# An antibody Fv against UPF0122 protein GX090_05970

The surface this antibody covers on UPF0122 protein GX090_05970, from a Bacillota bacterium, is mostly helical, with acidic side chains set among aromatic and aliphatic ones. All structures here are models, so every effect on binding is a prediction rather than a measurement.

Target: MDNRTRLILLYDFYGPLLTDRQRELFELHHQYDLSLGEIAENFQISRQAVHDLLRRTVSQLHHYEEKLQLMVKHFQRQALLQQLEQALAGGNVDAARALAGQLKNS

Starting Fv: VH: QVQLQQPGAELVKPGTSMKLSCKASGYSLSRGGFHWVKQRPGQGLEWIGMIAYLSGPTKYNENFKSKATLTVDKSSSTAYMQFSSLTSEDSAVYYCVRLPSGYYYGSEYFDYWGQGTTLTVSS VL: DIVLTQSPASLAVSLGQRATISCRASESISNLGGREIHWYQQKPGQPPKLLIFRTSNLQSGIPVRFSGSGSRTDFTLTINPVEADDVATYYCHQSFRAPFTFGSGTKLEIK

Here is the predicted structure of the unmutated complex.
């Protein structure tokens, strides 16, 4: 998983906890692919200020994941669901039952 | 309720420039931007670009960078798309589109469409 | 650019049957399992109307016979059962990375 994709995933979970300015800058840079210089020109601030704001935003997203682990838990559950679907498709009832138990306790 | 008001039709000659308008109402404009989409007759949809309402940054589809300029008048809540030197290839329906109110996160789907302006470039 | 390839280009389905429309992305749409894929319905002379957002979320006012699924590169719109009002062209759309792109469309007809 590349860094951009990881950042967008963290943003999907924790974006609502950011300020309006942090969300705007994050989306302009990572989703709309504007350079730091383009953002700086439009916001009438220095390129370094844009970089510092984005760096703090990324740091904050990582901090929320460190504490809340919503992204890690989501992918763990998705992996179990995929295994459960495969067990059901193969008619393996015992495996499906065990995987359902793991999901229930996850 | 959000409304995006566009003129229904515009008829212009080749080589002229033209500014299409999109007036937003019934919507808090504290976040998001205006997007524009082109549809030629009987063909699919093509994203032209966006302009962020709060700050005014633009992002263009590379195919439209030399053709279109996006602007916003915040006082009238009106987005504009200006064409440089129109050709018959520019004849199409042009939709303005807004994102739902709220956070940028998870709201980059287009649930508010204008009725479209049919632009005809004819000599 | 992320290319979205829709199939089929046109589809004729009997009333009451299931219609399935595929959208394949040229790159993985890996945001929460491809949550940046959206589906629109367009009837002649009208703007597109949002049906499904973020792969599988049904837009308010859209009947439950519309559903979406998929992940990574493979996404599906399902209409079950098909009704006469469903005659339209359907587009998938990605908002994962600019430039945002649409599929070429699938025209649904009643046979």
């Amino acid at each position: 998983m590349d860094n951009r994709t990881r950042l967008i995933l963290l943003y999907d979970f924790y974006g609502p906890l950011l300020t309006d300015r942090q969300r705007e800058l994050f989306e302009l840079h990572h989703q709309y692919d504007l350079s730091l210089g383009e953002i700086a020109e439009n916001f009438q601030i220095s390129r370094q200020a844009v970089h510092d704001l984005l760096r703090r935003t990324v740091s904050q997203l990582h901090h929320y994941e460190e504490k809340l682990q919503l992204m890690v838990k989501h992918f763990q559950r998705q992996a179990l669901l995929q295994q459960l679907e495969q067990a059901l498709a193969g008619g393996n009832v015992d495996a499906a039952r065990a995987l359902a138990g793991q999901l229930k306790n996850s | 309720q959000v409304q995006l008001q566009q003129p229904g039709a515009e008829l212009v000659k080749p080589g002229t420039s033209m500014k299409l308008s999109c007036k937003a109402s019934g919507y808090s404009l504290s976040r998001g931007g205006f997007h524009w989409v082109k549809q030629r007759p009987g063909q699919g949809l093509e994203w032209i670009g966006m302009i962020a309402y709060l700050s005014g940054p633009t992002k263009y589809n590379e195919n439209f960078k030399s053709k279109a300029t996006l602007t916003v008048d915040k006082s009238s809540s009106t987005a504009y798309m200006q064409f440089s030197s129109l050709t018959s290839e520019d004849s199409a329906v042009y939709y303005c589109v807004r994102l739902p109110s709220g956070y940028y996160y998870g709201s980059e789907y287009f649930d508010y469409w204008g009725q479209g302006t049919t632009l005809t470039v004819s000599s | 650019d992320i290319v979205l390839t829709q199939s089929p280009a046109s589809l004729a389905v009997s009333l009451g049957q299931r219609a399935t429309i595929s959208c394949r992305a040229s790159e993985s749409i890996s945001n929460l399992g491809g949550r940046e894929i959206h589906w629109y319905q367009q009837k002649p002379g009208q703007p597109p109307k949002l049906l499904i957002f973020r792969t599988s979320n049904l837009q308010s006012g859209i009947p439950v016979r519309f559903s979406g699924s998929g992940s990574r590169t493979d996404f599906t719109l399902t209409i079950n059962p098909v009704e006469a009002d469903d005659v339209a062209t359907y587009y998938c759309h990605q908002s994962f990375r600019a430039p945002f792109t649409f599929g070429s469309g699938t025209k649904l007809e009643i046979k």

H: and L: mark the antibody's heavy and light chains, each numbered sequentially; unprefixed residues belong to the target. Each mutant is compared with the template, the best design so far.

## The heavy-chain loops and the rim of the site

What does H:G56→H do in CDR-H2?

Prediction: Binding is about unchanged. Histidine only grazes N42, as glycine did, while H:R31 loses its salt bridge to E27. The template keeps glycine.

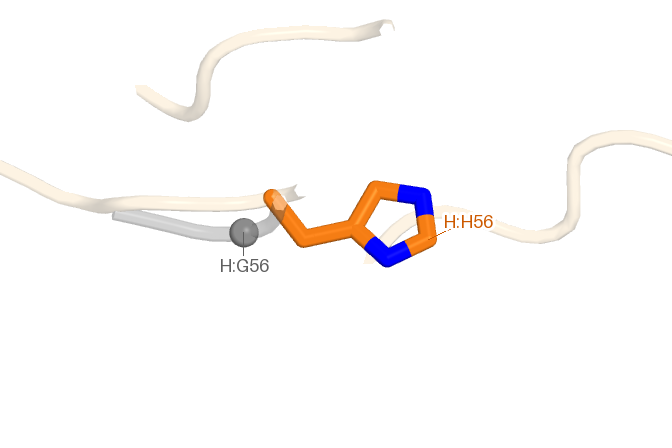
H:G56→H, with the old residue gray and the new orange; target residues, blue in these close-ups, are too distant to appear here. In every panel, a dashed line is a polar contact in that particular model; only those that persist from model to model count as bonds in the text.

What about H:A52→F, in the same loop?

Prediction: This mutant is predicted to bind more tightly. Alanine hardly reaches E24, whereas phenylalanine lies against E24, L28 and Y32, probably filling unused space. The mutant becomes the template.

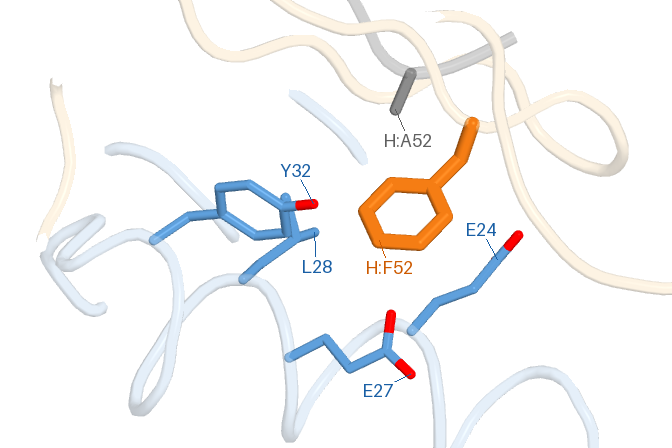
H:A52→F with E24, E27, L28 and Y32.

How does H:G106→K fare in CDR-H3?

Prediction: Much weaker binding is expected. Glycine has no steady contact; lysine rests against D12 without forming a salt bridge. Meanwhile L:R35 loses its bridge to D12, and H:K59 its hydrogen bond to the Y32 backbone. A long side chain may disrupt this part of the loop, so glycine stays.

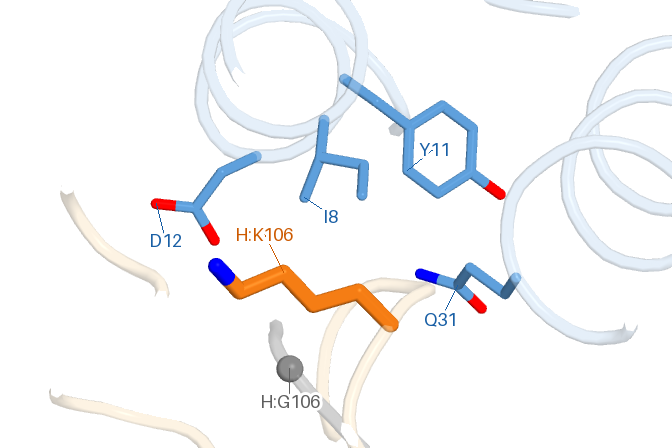
H:G106→K with I8, Y11, D12 and Q31.

What follows from combining H:S30→D, H:T58→D and L:F100→Y?

Prediction: The mutant is predicted to bind far more weakly, though its pose is too uncertain to read contacts from. In the template, H:S30 skims D20, H:T58 skims L34 and N42, and L:F100 presses on Y32. Extra negative charge may suit this acidic surface poorly, but no single mutation can be blamed. None is kept.

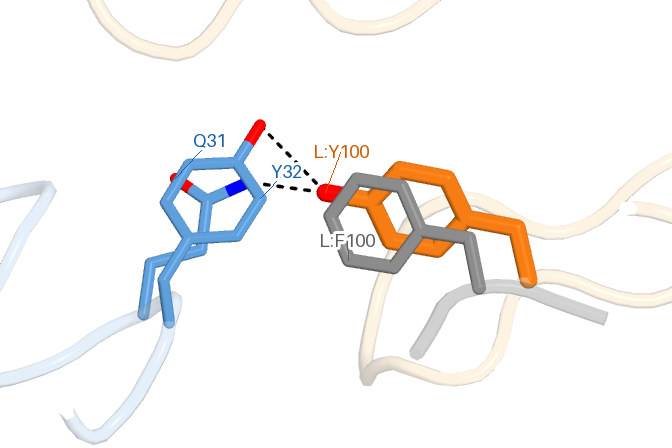
L:F100→Y with Q31 and Y32.

And H:G33→E, H:P57→A and L:R97→K together?

Prediction: Binding is modelled as tighter. In CDR-H1, glutamate adds a hydrogen bond to Y32 where glycine had no steady contact, despite sitting near the like-charged E27. Alanine keeps proline's contacts with N42 and F43 but releases L28. In CDR-L3, lysine makes no steady contact, which may relieve arginine's repulsion with R4. The pose shifts too, and H:F52 leaves Y32. Credit cannot be divided, and all three enter the template.

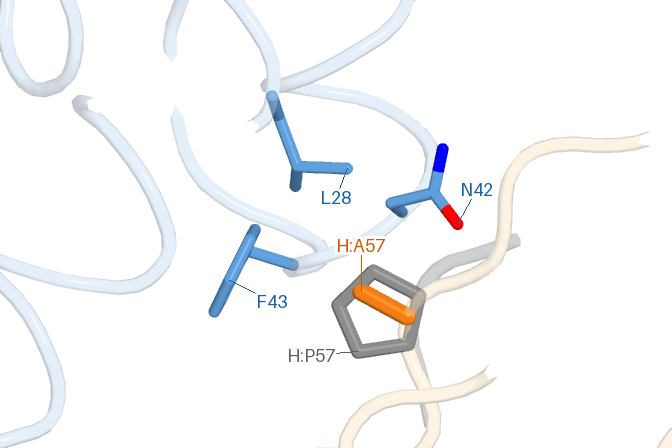
H:P57→A with L28, N42 and F43.

## Around D20, E24 and E27

Does H:R31→K matter in CDR-H1?

Prediction: It makes little difference. Both side chains are positive, and neither holds the target steadily in this pose. H:E108 loses a hydrogen bond to Q31 at no evident cost. Arginine remains.

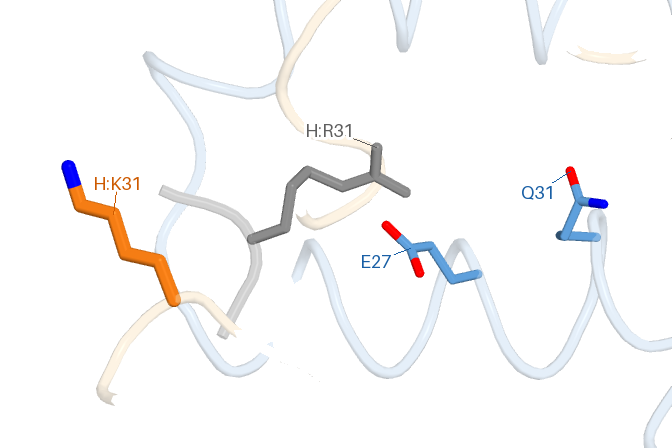
H:R31→K with E27 and Q31.

What happens with H:L54→Y in CDR-H2?

Prediction: The mutant is predicted to bind more weakly. Leucine touches D20, and tyrosine touches both D20 and E24, so lost contact is not the explanation. Perhaps a rigid ring fits poorly beside these carboxylates. It is dropped.

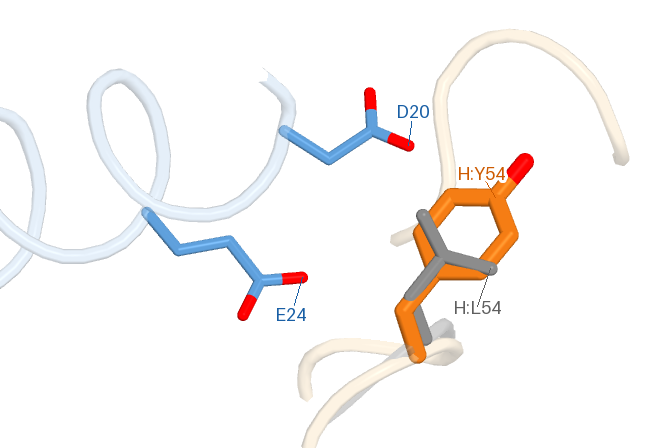
H:L54→Y with D20 and E24.

What about H:L54→K instead?

Prediction: Binding stays roughly level. Lysine retains the contact with D20 and adds a salt bridge, whose benefit may be offset by the cost of stripping water from both charges. The template keeps leucine.

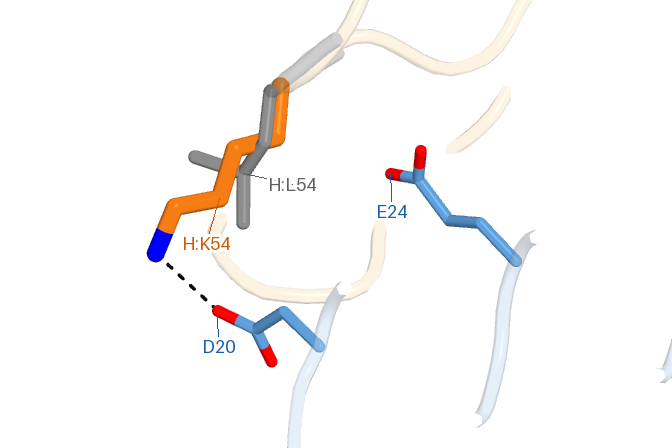
H:L54→K with D20 and E24.

What does H:S101→R do in CDR-H3?

Prediction: Tighter binding is expected. Serine has no steady contact. Arginine reaches Y11, E27, Q31 and Y32, forming a salt bridge with E27 and hydrogen bonds with Q31 and Y32. Its length and multiple hydrogen-bond donors appear well matched to this polar, aromatic cluster, and H:E108 no longer crowds the like-charged E27. This is the new template.

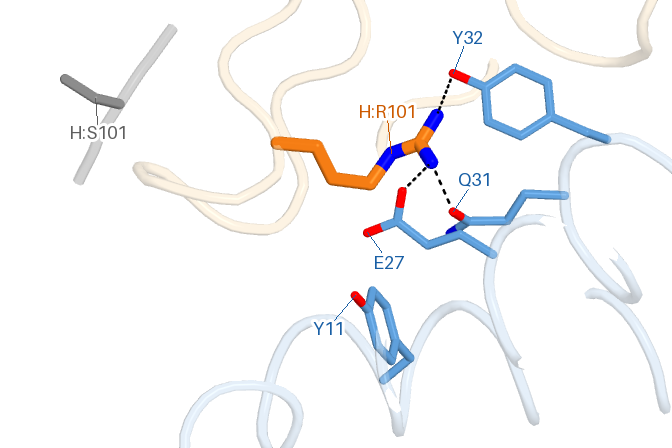
H:S101→R with Y11, E27, Q31 and Y32.

## CDR-H3, the light chain and the target's N-terminal region

How do H:Y104→F, L:L32→D and L:F96→A fare together?

Prediction: They are predicted to weaken binding. Leucine in CDR-L1 covers M1, T5, L9 and F75, a largely nonpolar patch, while charged aspartate only brushes L9. H:F104 meets P16 and L17 where tyrosine had no steady contact, but neighboring H:Y105 leaves Y11, G15 and P16. L:A96 preserves the backbone hydrogen bond to R4. Either loss of packing could be responsible, and the set is discarded.

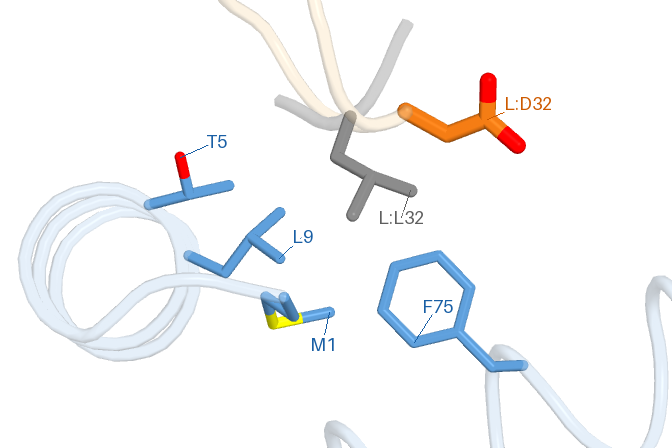
L:L32→D with M1, T5, L9 and F75.

What is the effect of L:I29→K in CDR-L1?

Prediction: The model indicates weaker binding. Isoleucine has no steady target contact, and lysine gains a backbone hydrogen bond to T5. However, CDR-H3 contacts rearrange: H:R101 loses packing against Q31, and H:Y105 against Y11 and G15. Isoleucine, which stays, may help indirectly by supporting its loop.

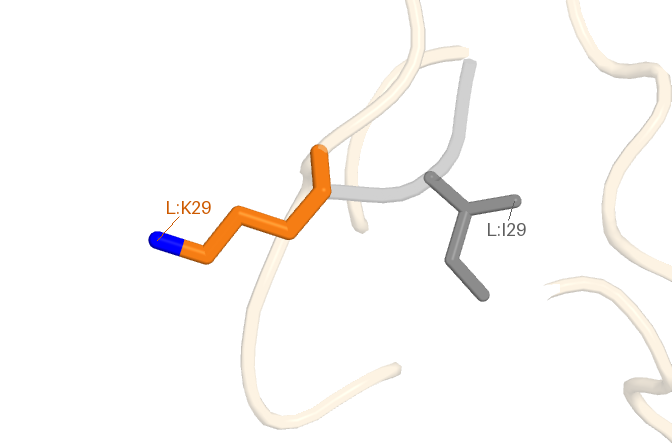
L:I29→K, with no target residue near enough to draw.

What about H:Y104→F, H:Y105→G and L:E36→S?

Prediction: This combination is expected to bind more weakly. H:Y105 spans Y11, D12, G15, P16 and R23, and glycine holds none of them. H:F104 gains contacts with F13 and H74 and a backbone hydrogen bond to D12, apparently without making up the loss. Neither residue at L:36 steadily touches the target. The template stands.

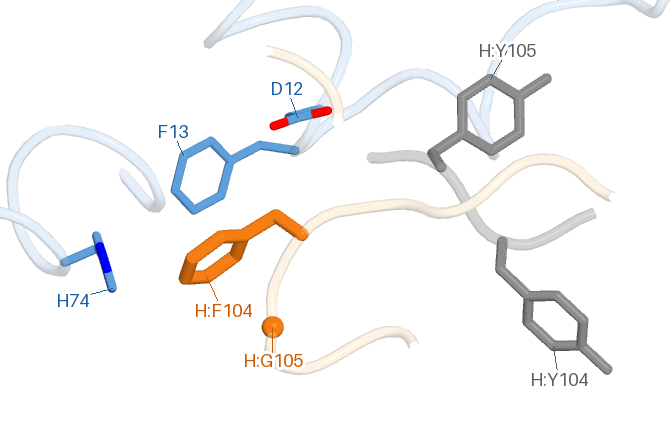
H:Y105→G and H:Y104→F with D12, F13 and H74.

What comes of H:H35→Y, H:F52→S and L:L32→F?

Prediction: Binding is computed to be far weaker. H:Y35 packs against and hydrogen-bonds to Y32, as histidine does. Serine trades phenylalanine's packing on E24, E27 and L28 for a hydrogen bond to E24. L:F32 keeps L9 and F75 but gives up M1 and T5. The pose shifts, breaking hydrogen bonds from H:T58 to N42 and H:K59 to Y32. Losing the H:52 ring plausibly contributes, though it is not isolated here. All three are dropped.

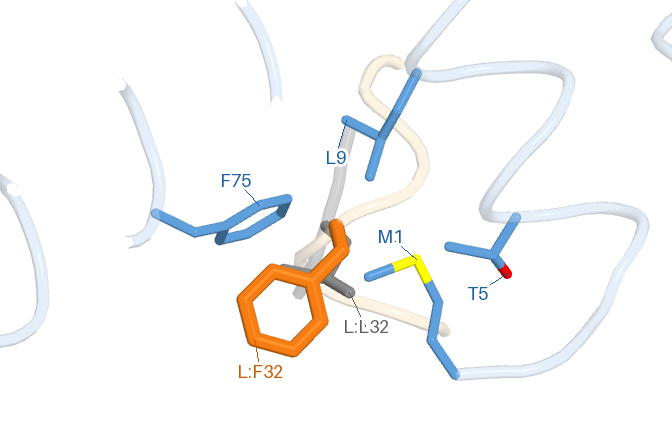
L:L32→F with M1, T5, L9 and F75.

What does H:Y105→G do alone?

Prediction: It is predicted to bind more weakly. Tyrosine's broad contact from Y11 to R23 shrinks to a glancing one with D12, and H:R101 loses packing against Q31. This mutation alone could therefore account for the decline in the earlier mutant containing it. Tyrosine stays.

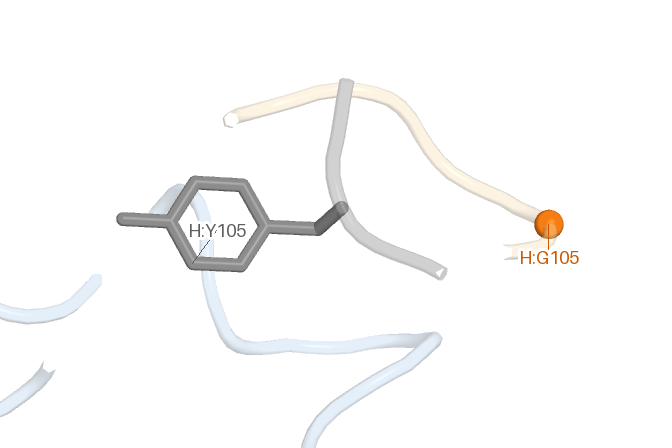
H:Y105→G, with no target residue close enough to show.

And L:F96→A alone, in CDR-L3?

Prediction: There is no appreciable change. The hydrogen bond to R4 uses the antibody's backbone, so it survives removal of the ring. The earlier decline with this mutation thus probably came from L:L32→D, H:Y104→F or both. The template is unchanged.

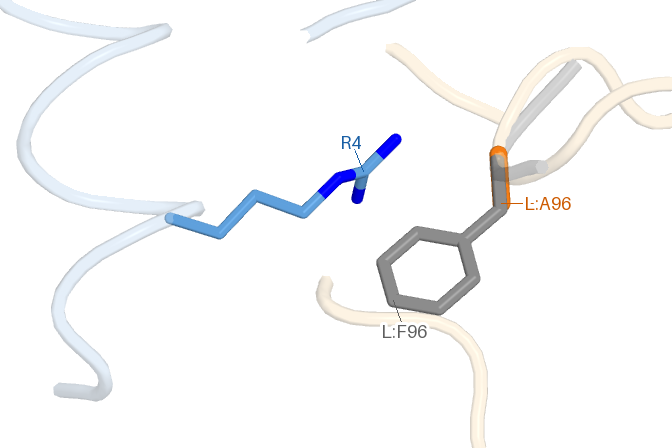
L:F96→A with R4.

## The interface as a whole

The best design carries H:G33→E, H:A52→F, H:P57→A, H:S101→R and L:R97→K. It is predicted to bind far more tightly than the starting Fv, with a confidently modelled interface.

Final Fv: VH: QVQLQQPGAELVKPGTSMKLSCKASGYSLSRGEFHWVKQRPGQGLEWIGMIFYLSGATKYNENFKSKATLTVDKSSSTAYMQFSSLTSEDSAVYYCVRLPRGYYYGSEYFDYWGQGTTLTVSS VL: DIVLTQSPASLAVSLGQRATISCRASESISNLGGREIHWYQQKPGQPPKLLIFRTSNLQSGIPVRFSGSGSRTDFTLTINPVEADDVATYYCHQSFKAPFTFGSGTKLEIK

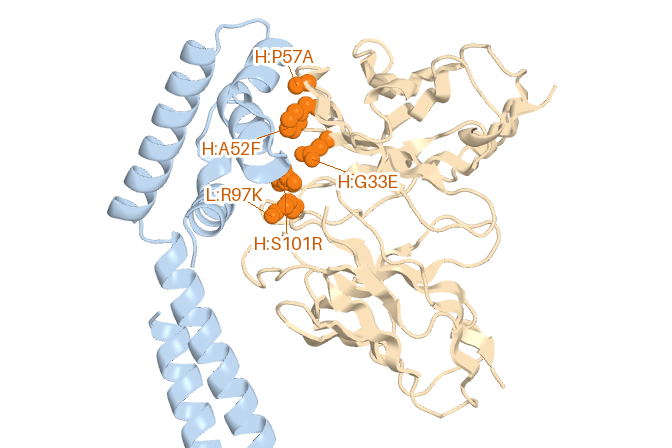
The final complex, target pale blue and antibody pale orange, with side chains that differ from the start as orange spheres.

The predictions favor a binder that surrounds Y32, here with hydrogen bonds from H:E33, H:H35, H:K59 and H:R101 and packing from H:M50, L:A98 and L:F100. They favor arginine at H:101 to join E27, Q31 and Y32, an aromatic ring at H:52 over E24 and L28, and tyrosine at H:105 across Y11 to P16. Leucine at L:32 appears to suit the nonpolar patch around L9, although it is only replaced in combinations. H:56, H:31 and L:96 tolerate the substitutions tried.

The models argue against tyrosine at H:54, glycine at H:105, and lysine at H:106 or L:29. Positive charge alone is not enough on this acidic surface: it is predicted to help where the side chain also packs well and makes several hydrogen bonds.